The binder covers a mostly helical patch on a luciferase-like monooxygenase family protein from Actinomycetes. Prolines, an alanine and a valine give the patch a low, nonpolar middle, with charged side chains and loops around its edge. The binder is an antibody Fv, with residues numbered sequentially along each chain.

Target sequence: MGESKLNRYGVWKGGPVTPEQARTIEDLGYGSVWVGGVFTADLAYVEPLLAVTENLTVASGIVNIWTSPVDEIAAAFHRIEAAYPGRFLLGVGAGHPEASAEYRKPYDALVEYLDGLDAAGVPKERRVLAALGPRC

Starting design: VH: EVQLVESGGGLVQPGGSLRLSCAASGYTVSNHATHWVRQAPGKGLEWVGYNYPSKGSSNYNEKFKGRFTISSDKSKNTAYLQMNSLRAEDTAVYYCSRGYGKALFEYWGQGTLVTVSS VL: DIQMTQSPSSLSASVGDRVTITCRASQAVYISLAWYQQKPGKAPKLLIYSASYLQTGVPSRFSGSGSGTDFTLTISSLQPEDFATYYCQEYRTFPWTFGQGTKVEIK

Structure prediction before any mutation:
Amino acid sequence: MGESKLNRYGVWKGGPVTPEQARTIEDLGYGSVWVGGVFTADLAYVEPLLAVTENLTVASGIVNIWTSPVDEIAAAFHRIEAAYPGRFLLGVGAGHPEASAEYRKPYDALVEYLDGLDAAGVPKERRVLAALGPRC
Amino acid sequence: EVQLVESGGGLVQPGGSLRLSCAASGYTVSNHATHWVRQAPGKGLEWVGYNYPSKGSSNYNEKFKGRFTISSDKSKNTAYLQMNSLRAEDTAVYYCSRGYGKALFEYWGQGTLVTVSS
Amino acid sequence: DIQMTQSPSSLSASVGDRVTITCRASQAVYISLAWYQQKPGKAPKLLIYSASYLQTGVPSRFSGSGSGTDFTLTISSLQPEDFATYYCQEYRTFPWTFGQGTKVEIK
Repeated sequence: MGESKLNRYGVWKGGPVTPEQARTIEDLGYGSVWVGGVFTADLAYVEPLLAVTENLTVASGIVNIWTSPVDEIAAAFHRIEAAYPGRFLLGVGAGHPEASAEYRKPYDALVEYLDGLDAAGVPKERRVLAALGPRC
Repeated sequence: EVQLVESGGGLVQPGGSLRLSCAASGYTVSNHATHWVRQAPGKGLEWVGYNYPSKGSSNYNEKFKGRFTISSDKSKNTAYLQMNSLRAEDTAVYYCSRGYGKALFEYWGQGTLVTVSS
Repeated sequence: DIQMTQSPSSLSASVGDRVTITCRASQAVYISLAWYQQKPGKAPKLLIYSASYLQTGVPSRFSGSGSGTDFTLTISSLQPEDFATYYCQEYRTFPWTFGQGTKVEIK
């Protein structure tokens, strides 16, 4: 195979990724970019990155279930999938609560959110679940 | 280095057929989308369509649907534009391009002229 | 289909001038907008992608701006090699469409 070894690896960025950065990441041979700091449920930042790359996978790292309604995220996933089949991974998570009582609540909320994604037809293999571990 | 070279243009009568070739070097044609864009003499640019062989994906400007087909031959590392039922308004320089995503045209061939005339 | 309208259709300018070309989309294309330069007898050359990002190897005197429906290509100080025809192109919705072109000529 003539592929770069880096295509098995992704790049994670804690803030917005520009179209120019997405092209650079692909040109270096990486297979994916994980975008932190998602601020809207419409995931409008995703298509501009996919439009300027050939094979790069873009992933949310992560969608916060508390601020992102499941039906809006599912609609955005299907919009992106229709235009760029197989090139978006939906990372979701609840964050890490400060108290133990809230820890149980985030687990239940995440399960309910994943059930909502199931009901909306988002394939399980296209999701990545953030661990409910230490904060930051 | 990525290079694209079109060939196969020429004079053809209305109703005729012609196949254009886009020979690629510096990359593998089946792993990328190949687009065709045309330009009538003295006119602007018009997107024809694309084919991405390894993904089994294609899309065409509806204006040409049913008459034009984009294909490739992996063994020759070449893409093709098959044009059928040609009309005078199909007279143009035809370019092939390797596009990013859906249609960001970074690499272009030199173009090949197709003239459709009695 | 999205129609792309460029303005002006042509202009005359001198070396050193600031040149501005506009492109209007009939429907919102967000930032899925590219600019190309074409010289006679040559294939188009990509200048700007995603409305405002400079393609590798393109001089910094070229810049793009806009989002949604209204876009601008600016050449801050026109050089002799910049006399060409410029096209905008949307890549939001099939079929991809180009503007009709703006010819920049020497005054």

At the start, the light chain lies across the target's Pro19, Pro48 and Ala51, and both chains touch its Val52. Heavy-chain Glu106 forms a salt bridge with target Arg23, while heavy-chain His32 and Arg98 engage target Glu54. Every structure and binding effect here is computed, not measured. Each trial modifies the reference, the best design up to that point, and is compared with it.

## Trial 1: light-chain Y49E

Light-chain Y49E is predicted to impair binding severely. The framework residue Tyr49 rests against target Pro19, Arg23 and Val52, whereas the glutamate variant cannot be placed reliably. An acid might seem a natural partner for Arg23, but it probably cannot replace a broad ring beside proline and valine. Tyr49 stays.

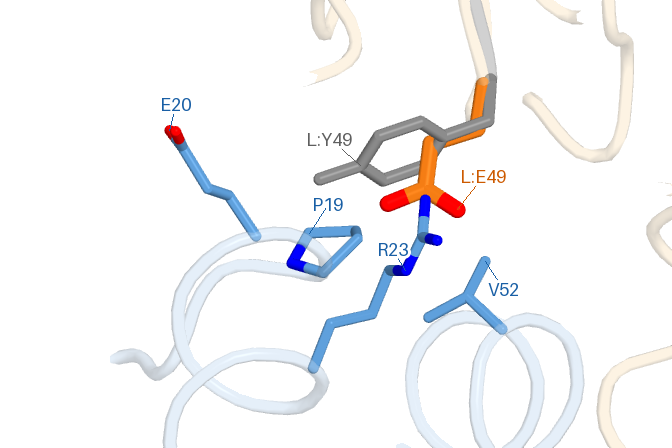
Light-chain Y49E, laid onto the reference pose near target Pro19, Glu20, Arg23 and Val52, with the old side chain gray, the new one orange and target residues blue. Each close-up shows one of several predicted models, with close polar atoms joined by dashes; a bond that most other predictions lack is treated as absent in the text.

## Trial 2: heavy-chain L104F

With heavy-chain L104F, computed binding goes down sharply. Leu104, in CDR-H3, touches target Val52, and phenylalanine leaves the model without a dependable pose. Both are hydrophobic, so the larger, stiffer ring may simply fit badly. The leucine is kept.

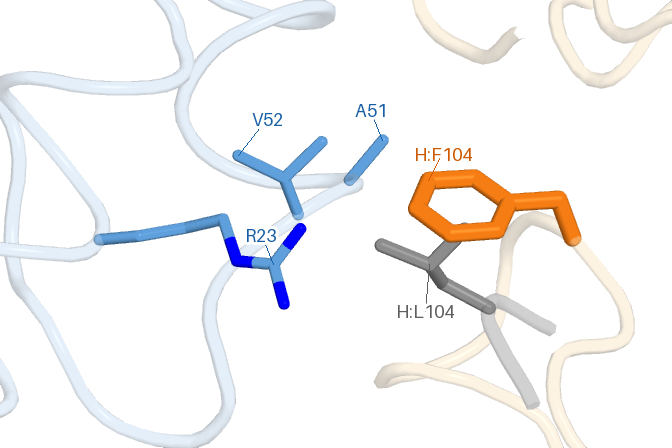
Heavy-chain L104F with target Arg23, Ala51 and Val52.

## Trial 3: heavy-chain K102D and light-chain Q55Y

Together, heavy-chain K102D and light-chain Q55Y are expected to reduce affinity greatly. In the reference, Lys102 only grazes target Ala51, and Gln55 hydrogen-bonds to target Arg23. The variant has no trustworthy placement. The charge reversal, the bulky ring or both could be responsible, and neither is adopted.

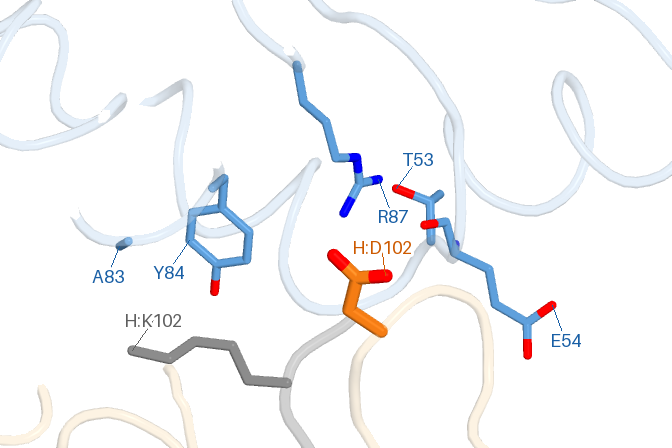
Heavy-chain K102D, superimposed on the reference pose, with target Thr53, Glu54, Ala83, Tyr84 and Arg87.

## Trial 4: heavy-chain K55H

Heavy-chain K55H is predicted to stabilize the complex. Lys55, in CDR-H2, hardly reaches target Asn55, but histidine hydrogen-bonds to both that residue and the backbone of target Glu54. Its compact ring can donate and accept hydrogen bonds, which may suit this loop better than a long, mobile lysine.

Elsewhere, heavy-chain Lys102 and light-chain Arg92 gain hydrogen bonds to the target backbone at Ala83 and Ala44 respectively, and light-chain Ile31 meets target Pro19. This design becomes the reference.

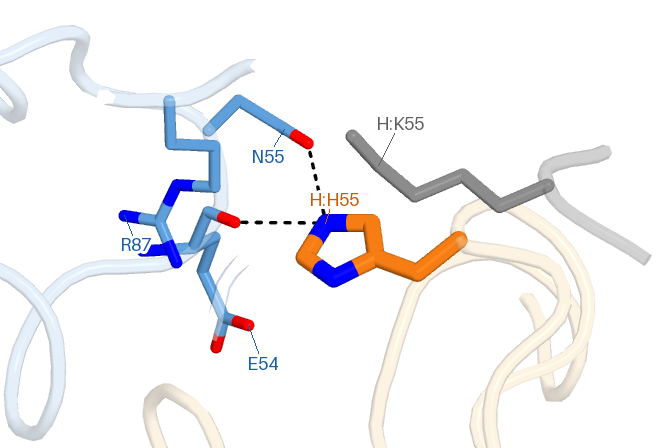
Heavy-chain K55H beside target Glu54, Asn55 and Arg87.

## Trial 5: light-chain Y49L

Predicted affinity is far lower with light-chain Y49L. Tyr49 now lies against target Arg23, and the leucine variant yields no convincing pose. Since glutamate also fares badly, neither charge nor hydrophobicity alone appears sufficient. The flat aromatic face, a good partner for arginine, is probably what matters, and Tyr49 remains.

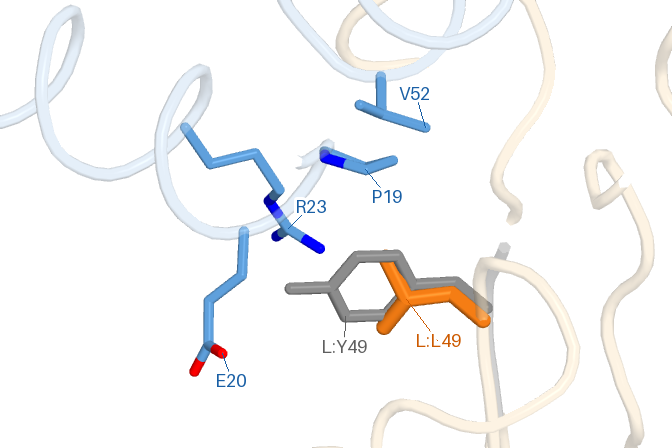
Light-chain Y49L, overlaid on the reference pose, with target Pro19, Glu20, Arg23 and Val52.

## Trial 6: light-chain Y53I

Light-chain Y53I is expected to enhance affinity. In CDR-L2, Tyr53 covers target Thr18, Pro19 and Glu20, while isoleucine touches just Pro19 and Glu20. A compact, branched hydrocarbon may fit the proline more neatly, although the contacts alone do not explain the gain. Ile53 joins His55 of the heavy chain in the reference.

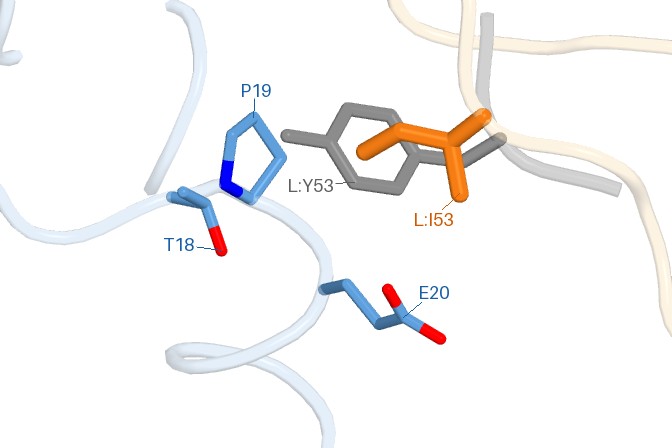
Light-chain Y53I against target Thr18, Pro19 and Glu20.

## Trial 7: light-chain S50V

Light-chain S50V is predicted to destabilize the complex strongly. Ser50 sits against target Pro19, and with valine the binder's position becomes uncertain. Although valine suits proline chemically, there may be too little room here for a branched side chain. Serine is retained.

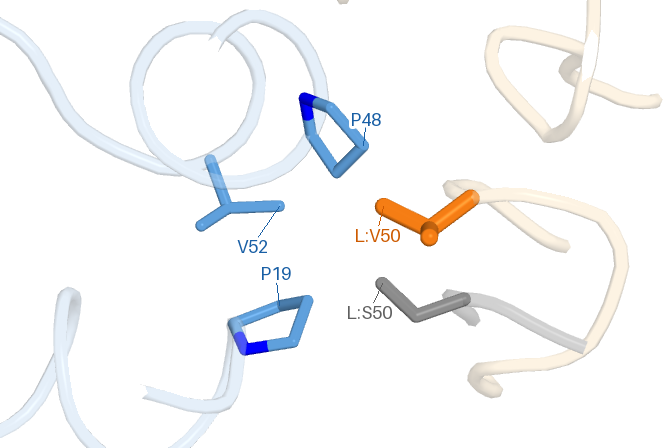
Light-chain S50V near target Pro19, Pro48 and Val52.

## Trial 8: heavy-chain Y52K

Computed binding goes down with heavy-chain Y52K. Tyr52, in CDR-H2, hydrogen-bonds to target Glu54. Lysine instead bonds to the Glu54 backbone and to target Asn55, and heavy-chain His55 loses those same interactions.

Within the heavy chain, Tyr100 also leaves Glu54, while His32 gains contact with it, Arg98 forms a salt bridge to it, and Gly101 makes a backbone hydrogen bond with target Thr53. These gains evidently do not compensate, perhaps because lysine displaces a useful neighbor. The reference keeps Tyr52.

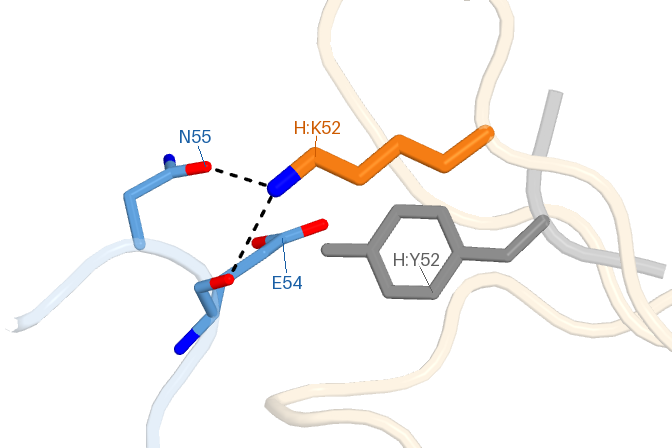
Heavy-chain Y52K with target Glu54 and Asn55.

## Trial 9: light-chain I53R

Light-chain I53R is expected to reduce affinity substantially. Ile53 touches target Pro19 and Glu20, but no reliable arrangement emerges with arginine. Despite the nearby acid, the comparison of tyrosine, isoleucine and arginine suggests that compact nonpolar contact counts for more than charge pairing. Isoleucine stays.

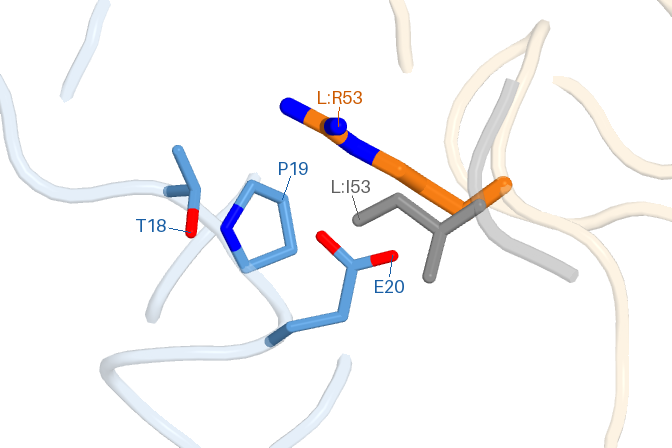
Light-chain I53R beside target Thr18, Pro19 and Glu20.

## Trial 10: light-chain R92G

With light-chain R92G, predicted affinity is much lower. Arg92, in CDR-L3, lies along target Glu47 and forms a salt bridge with it, despite the like charge of target Arg79 nearby. Glycine makes no lasting contact, and the binder shifts.

Light-chain Tyr30 picks up target Glu47 and Arg79, and heavy-chain Leu104 meets target Ala51. However, heavy-chain His55, Tyr100 and Lys102 lose hydrogen bonds to the target's Glu54 backbone, Asp27 and Ala51 backbone respectively. Arg92 seems to anchor the whole pose, and it is kept.

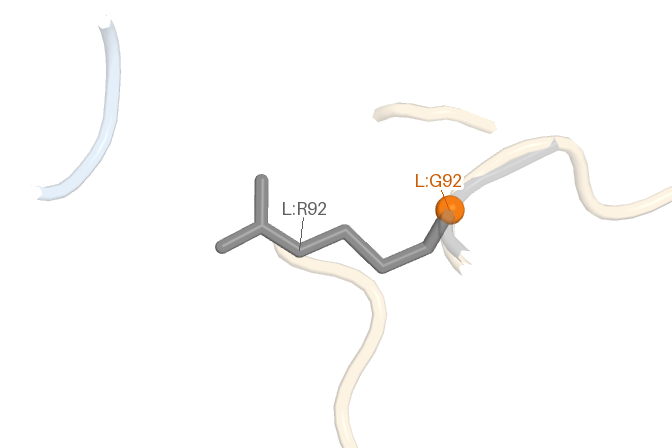
Light-chain R92G, with the old binder laid onto the new pose and no target residue close enough to be drawn.

## Trial 11: light-chain I31L

Light-chain I31L is predicted to impair binding. Ile31, in CDR-L1, spans target Pro19 and Pro48, while leucine reaches only Pro48. Heavy-chain Lys102 and Ala103 also lose backbone hydrogen bonds to target Ala51. The two side chains are isomers, so branching near the backbone probably helps isoleucine bridge the prolines. The replacement is dropped.

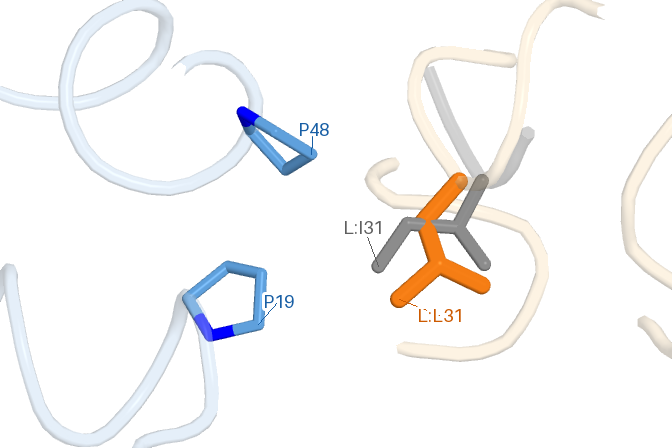
Light-chain I31L with target Pro19 and Pro48.

## Trial 12: heavy-chain H32R and Y100M

Computed binding goes up when heavy-chain H32R and Y100M are combined. In CDR-H1, the hydrogen bond from His32 to target Glu54 gives way to packing by arginine. In CDR-H3, methionine preserves Tyr100's contacts with target Arg23 and Val52, but gives up its contact with Glu54 and its hydrogen bond to target Asp27.

Heavy-chain Ala103 also loses its backbone bond to target Ala51, heavy-chain Leu104 leaves Val52, and light-chain Tyr49 loses a hydrogen bond to Arg23. These losses do not explain the improvement. Arginine's charge may suit Glu54, and flexible methionine may settle well against Val52, but neither can be credited separately. Both enter the reference.

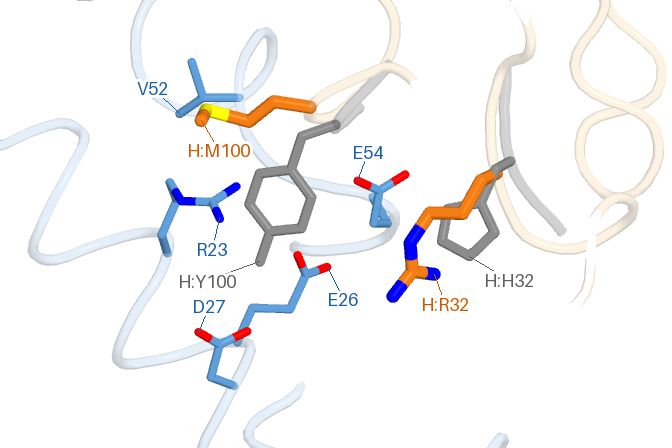
Heavy-chain H32R and Y100M among target Arg23, Glu26, Asp27, Val52 and Glu54.

## Trial 13: heavy-chain G101R

Heavy-chain G101R is predicted to destabilize the complex severely. Gly101, in CDR-H3, hydrogen-bonds through its backbone to target Glu54, and the arginine variant has no credible pose. Such a close approach may leave no space for a side chain, even one that complements the acid. Glycine remains.

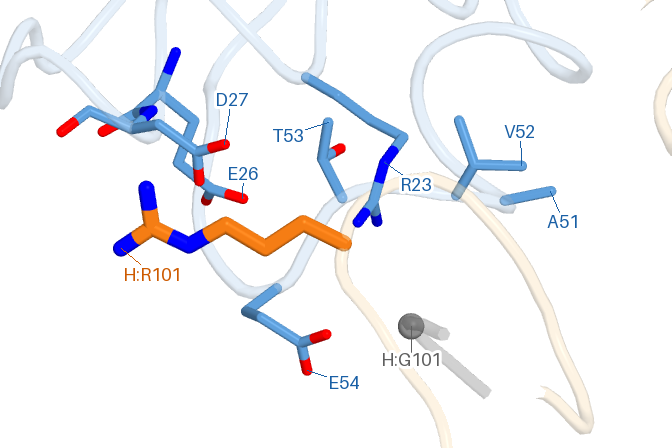
Heavy-chain G101R, laid onto the reference pose, with target Arg23, Glu26, Asp27 and Ala51 through Glu54.

## Trial 14: heavy-chain G101N

Predicted affinity is far lower with heavy-chain G101N. This variant cannot be placed with confidence either, so nothing is seen to replace Gly101's backbone bond to target Glu54. Asparagine is neutral and smaller than arginine, which suggests that the loop needs glycine's minimal size or backbone freedom. The reference is unchanged.

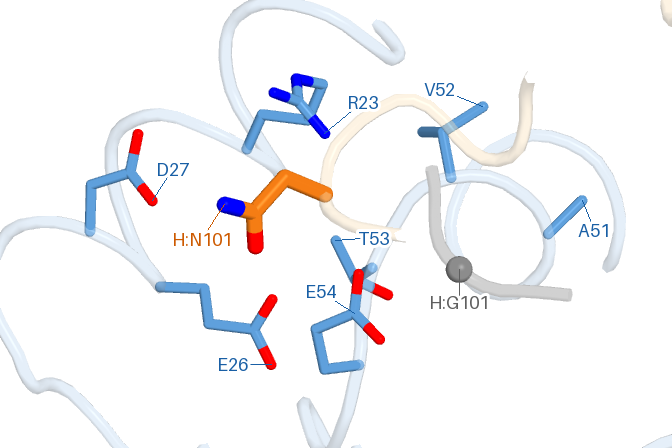
Heavy-chain G101N, superimposed on the reference pose, with target Arg23, Glu26, Asp27 and Ala51 through Glu54.

## Trial 15: heavy-chain Y52K and light-chain S50W

Combining heavy-chain Y52K with light-chain S50W makes computed binding go down steeply. Tyr52 hydrogen-bonds to target Glu54 and Ser50 touches target Pro19, but the variant's pose is unresolved. Y52K was unfavorable alone in an earlier reference, and tryptophan is much larger than the poorly tolerated valine. Both may contribute, and neither is kept.

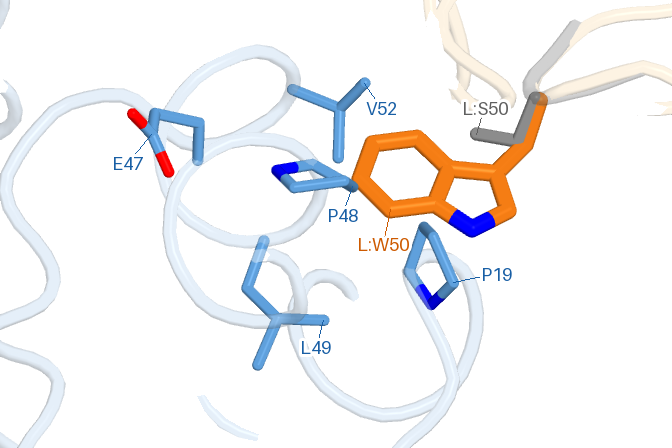
Light-chain S50W, overlaid on the reference pose, with target Pro19, Glu47, Pro48, Leu49 and Val52.

## Trial 16: light-chain S50A

Light-chain S50A leaves predicted affinity essentially unchanged. Alanine touches target Pro19 as serine does. Heavy-chain Arg32 gains a salt bridge to target Glu54 and heavy-chain Ala103 regains its backbone bond to target Ala51, while light-chain Arg92 loses packing against target Glu47. Small size, rather than the hydroxyl, appears to be the requirement. The reference keeps serine.

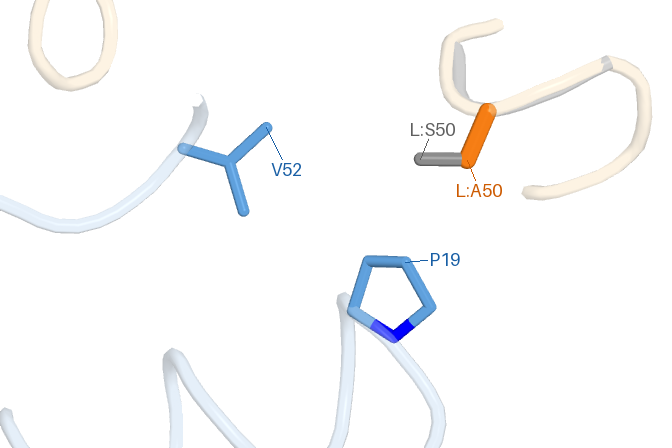
Light-chain S50A near target Pro19 and Val52.

## The final design and what the target wants

The best design comes from trial 12 and carries heavy-chain H32R, K55H and Y100M with light-chain Y53I. Its predicted affinity is far higher than the starting design's, though the modelled interface is only moderately confident.

Final design: VH: EVQLVESGGGLVQPGGSLRLSCAASGYTVSNRATHWVRQAPGKGLEWVGYNYPSHGSSNYNEKFKGRFTISSDKSKNTAYLQMNSLRAEDTAVYYCSRGMGKALFEYWGQGTLVTVSS VL: DIQMTQSPSSLSASVGDRVTITCRASQAVYISLAWYQQKPGKAPKLLIYSASILQTGVPSRFSGSGSGTDFTLTISSLQPEDFATYYCQEYRTFPWTFGQGTKVEIK

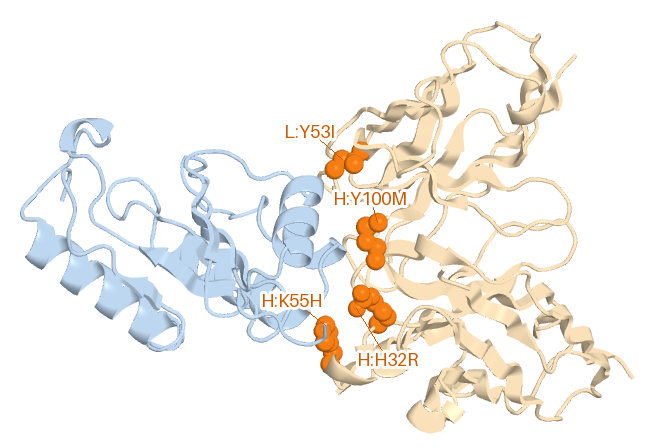
The final complex, with the target pale blue, the binder pale orange and side chains that differ from the start as orange spheres.

Around the target's Pro19 and Pro48, the predictions favor closely fitted light-chain side chains: isoleucine at 31 and 53, and serine or alanine at 50. Target Arg23 is met by the ring of light-chain Tyr49 and the charge of heavy-chain Glu106, while target Glu47 calls for light-chain Arg92.

At the target's Glu54 and Asn55 loop, they favor hydrogen bonds from heavy-chain Tyr52, His55 and the Gly101 backbone. Heavy-chain Arg32 beside Glu54 and Met100 over target Arg23 and Val52 are supported only as a pair.

The predictions argue against extra bulk at light-chain 50 or heavy-chain 101 and 104, against losing the ring at light-chain 49, and against adding a charge merely because an opposite one lies nearby.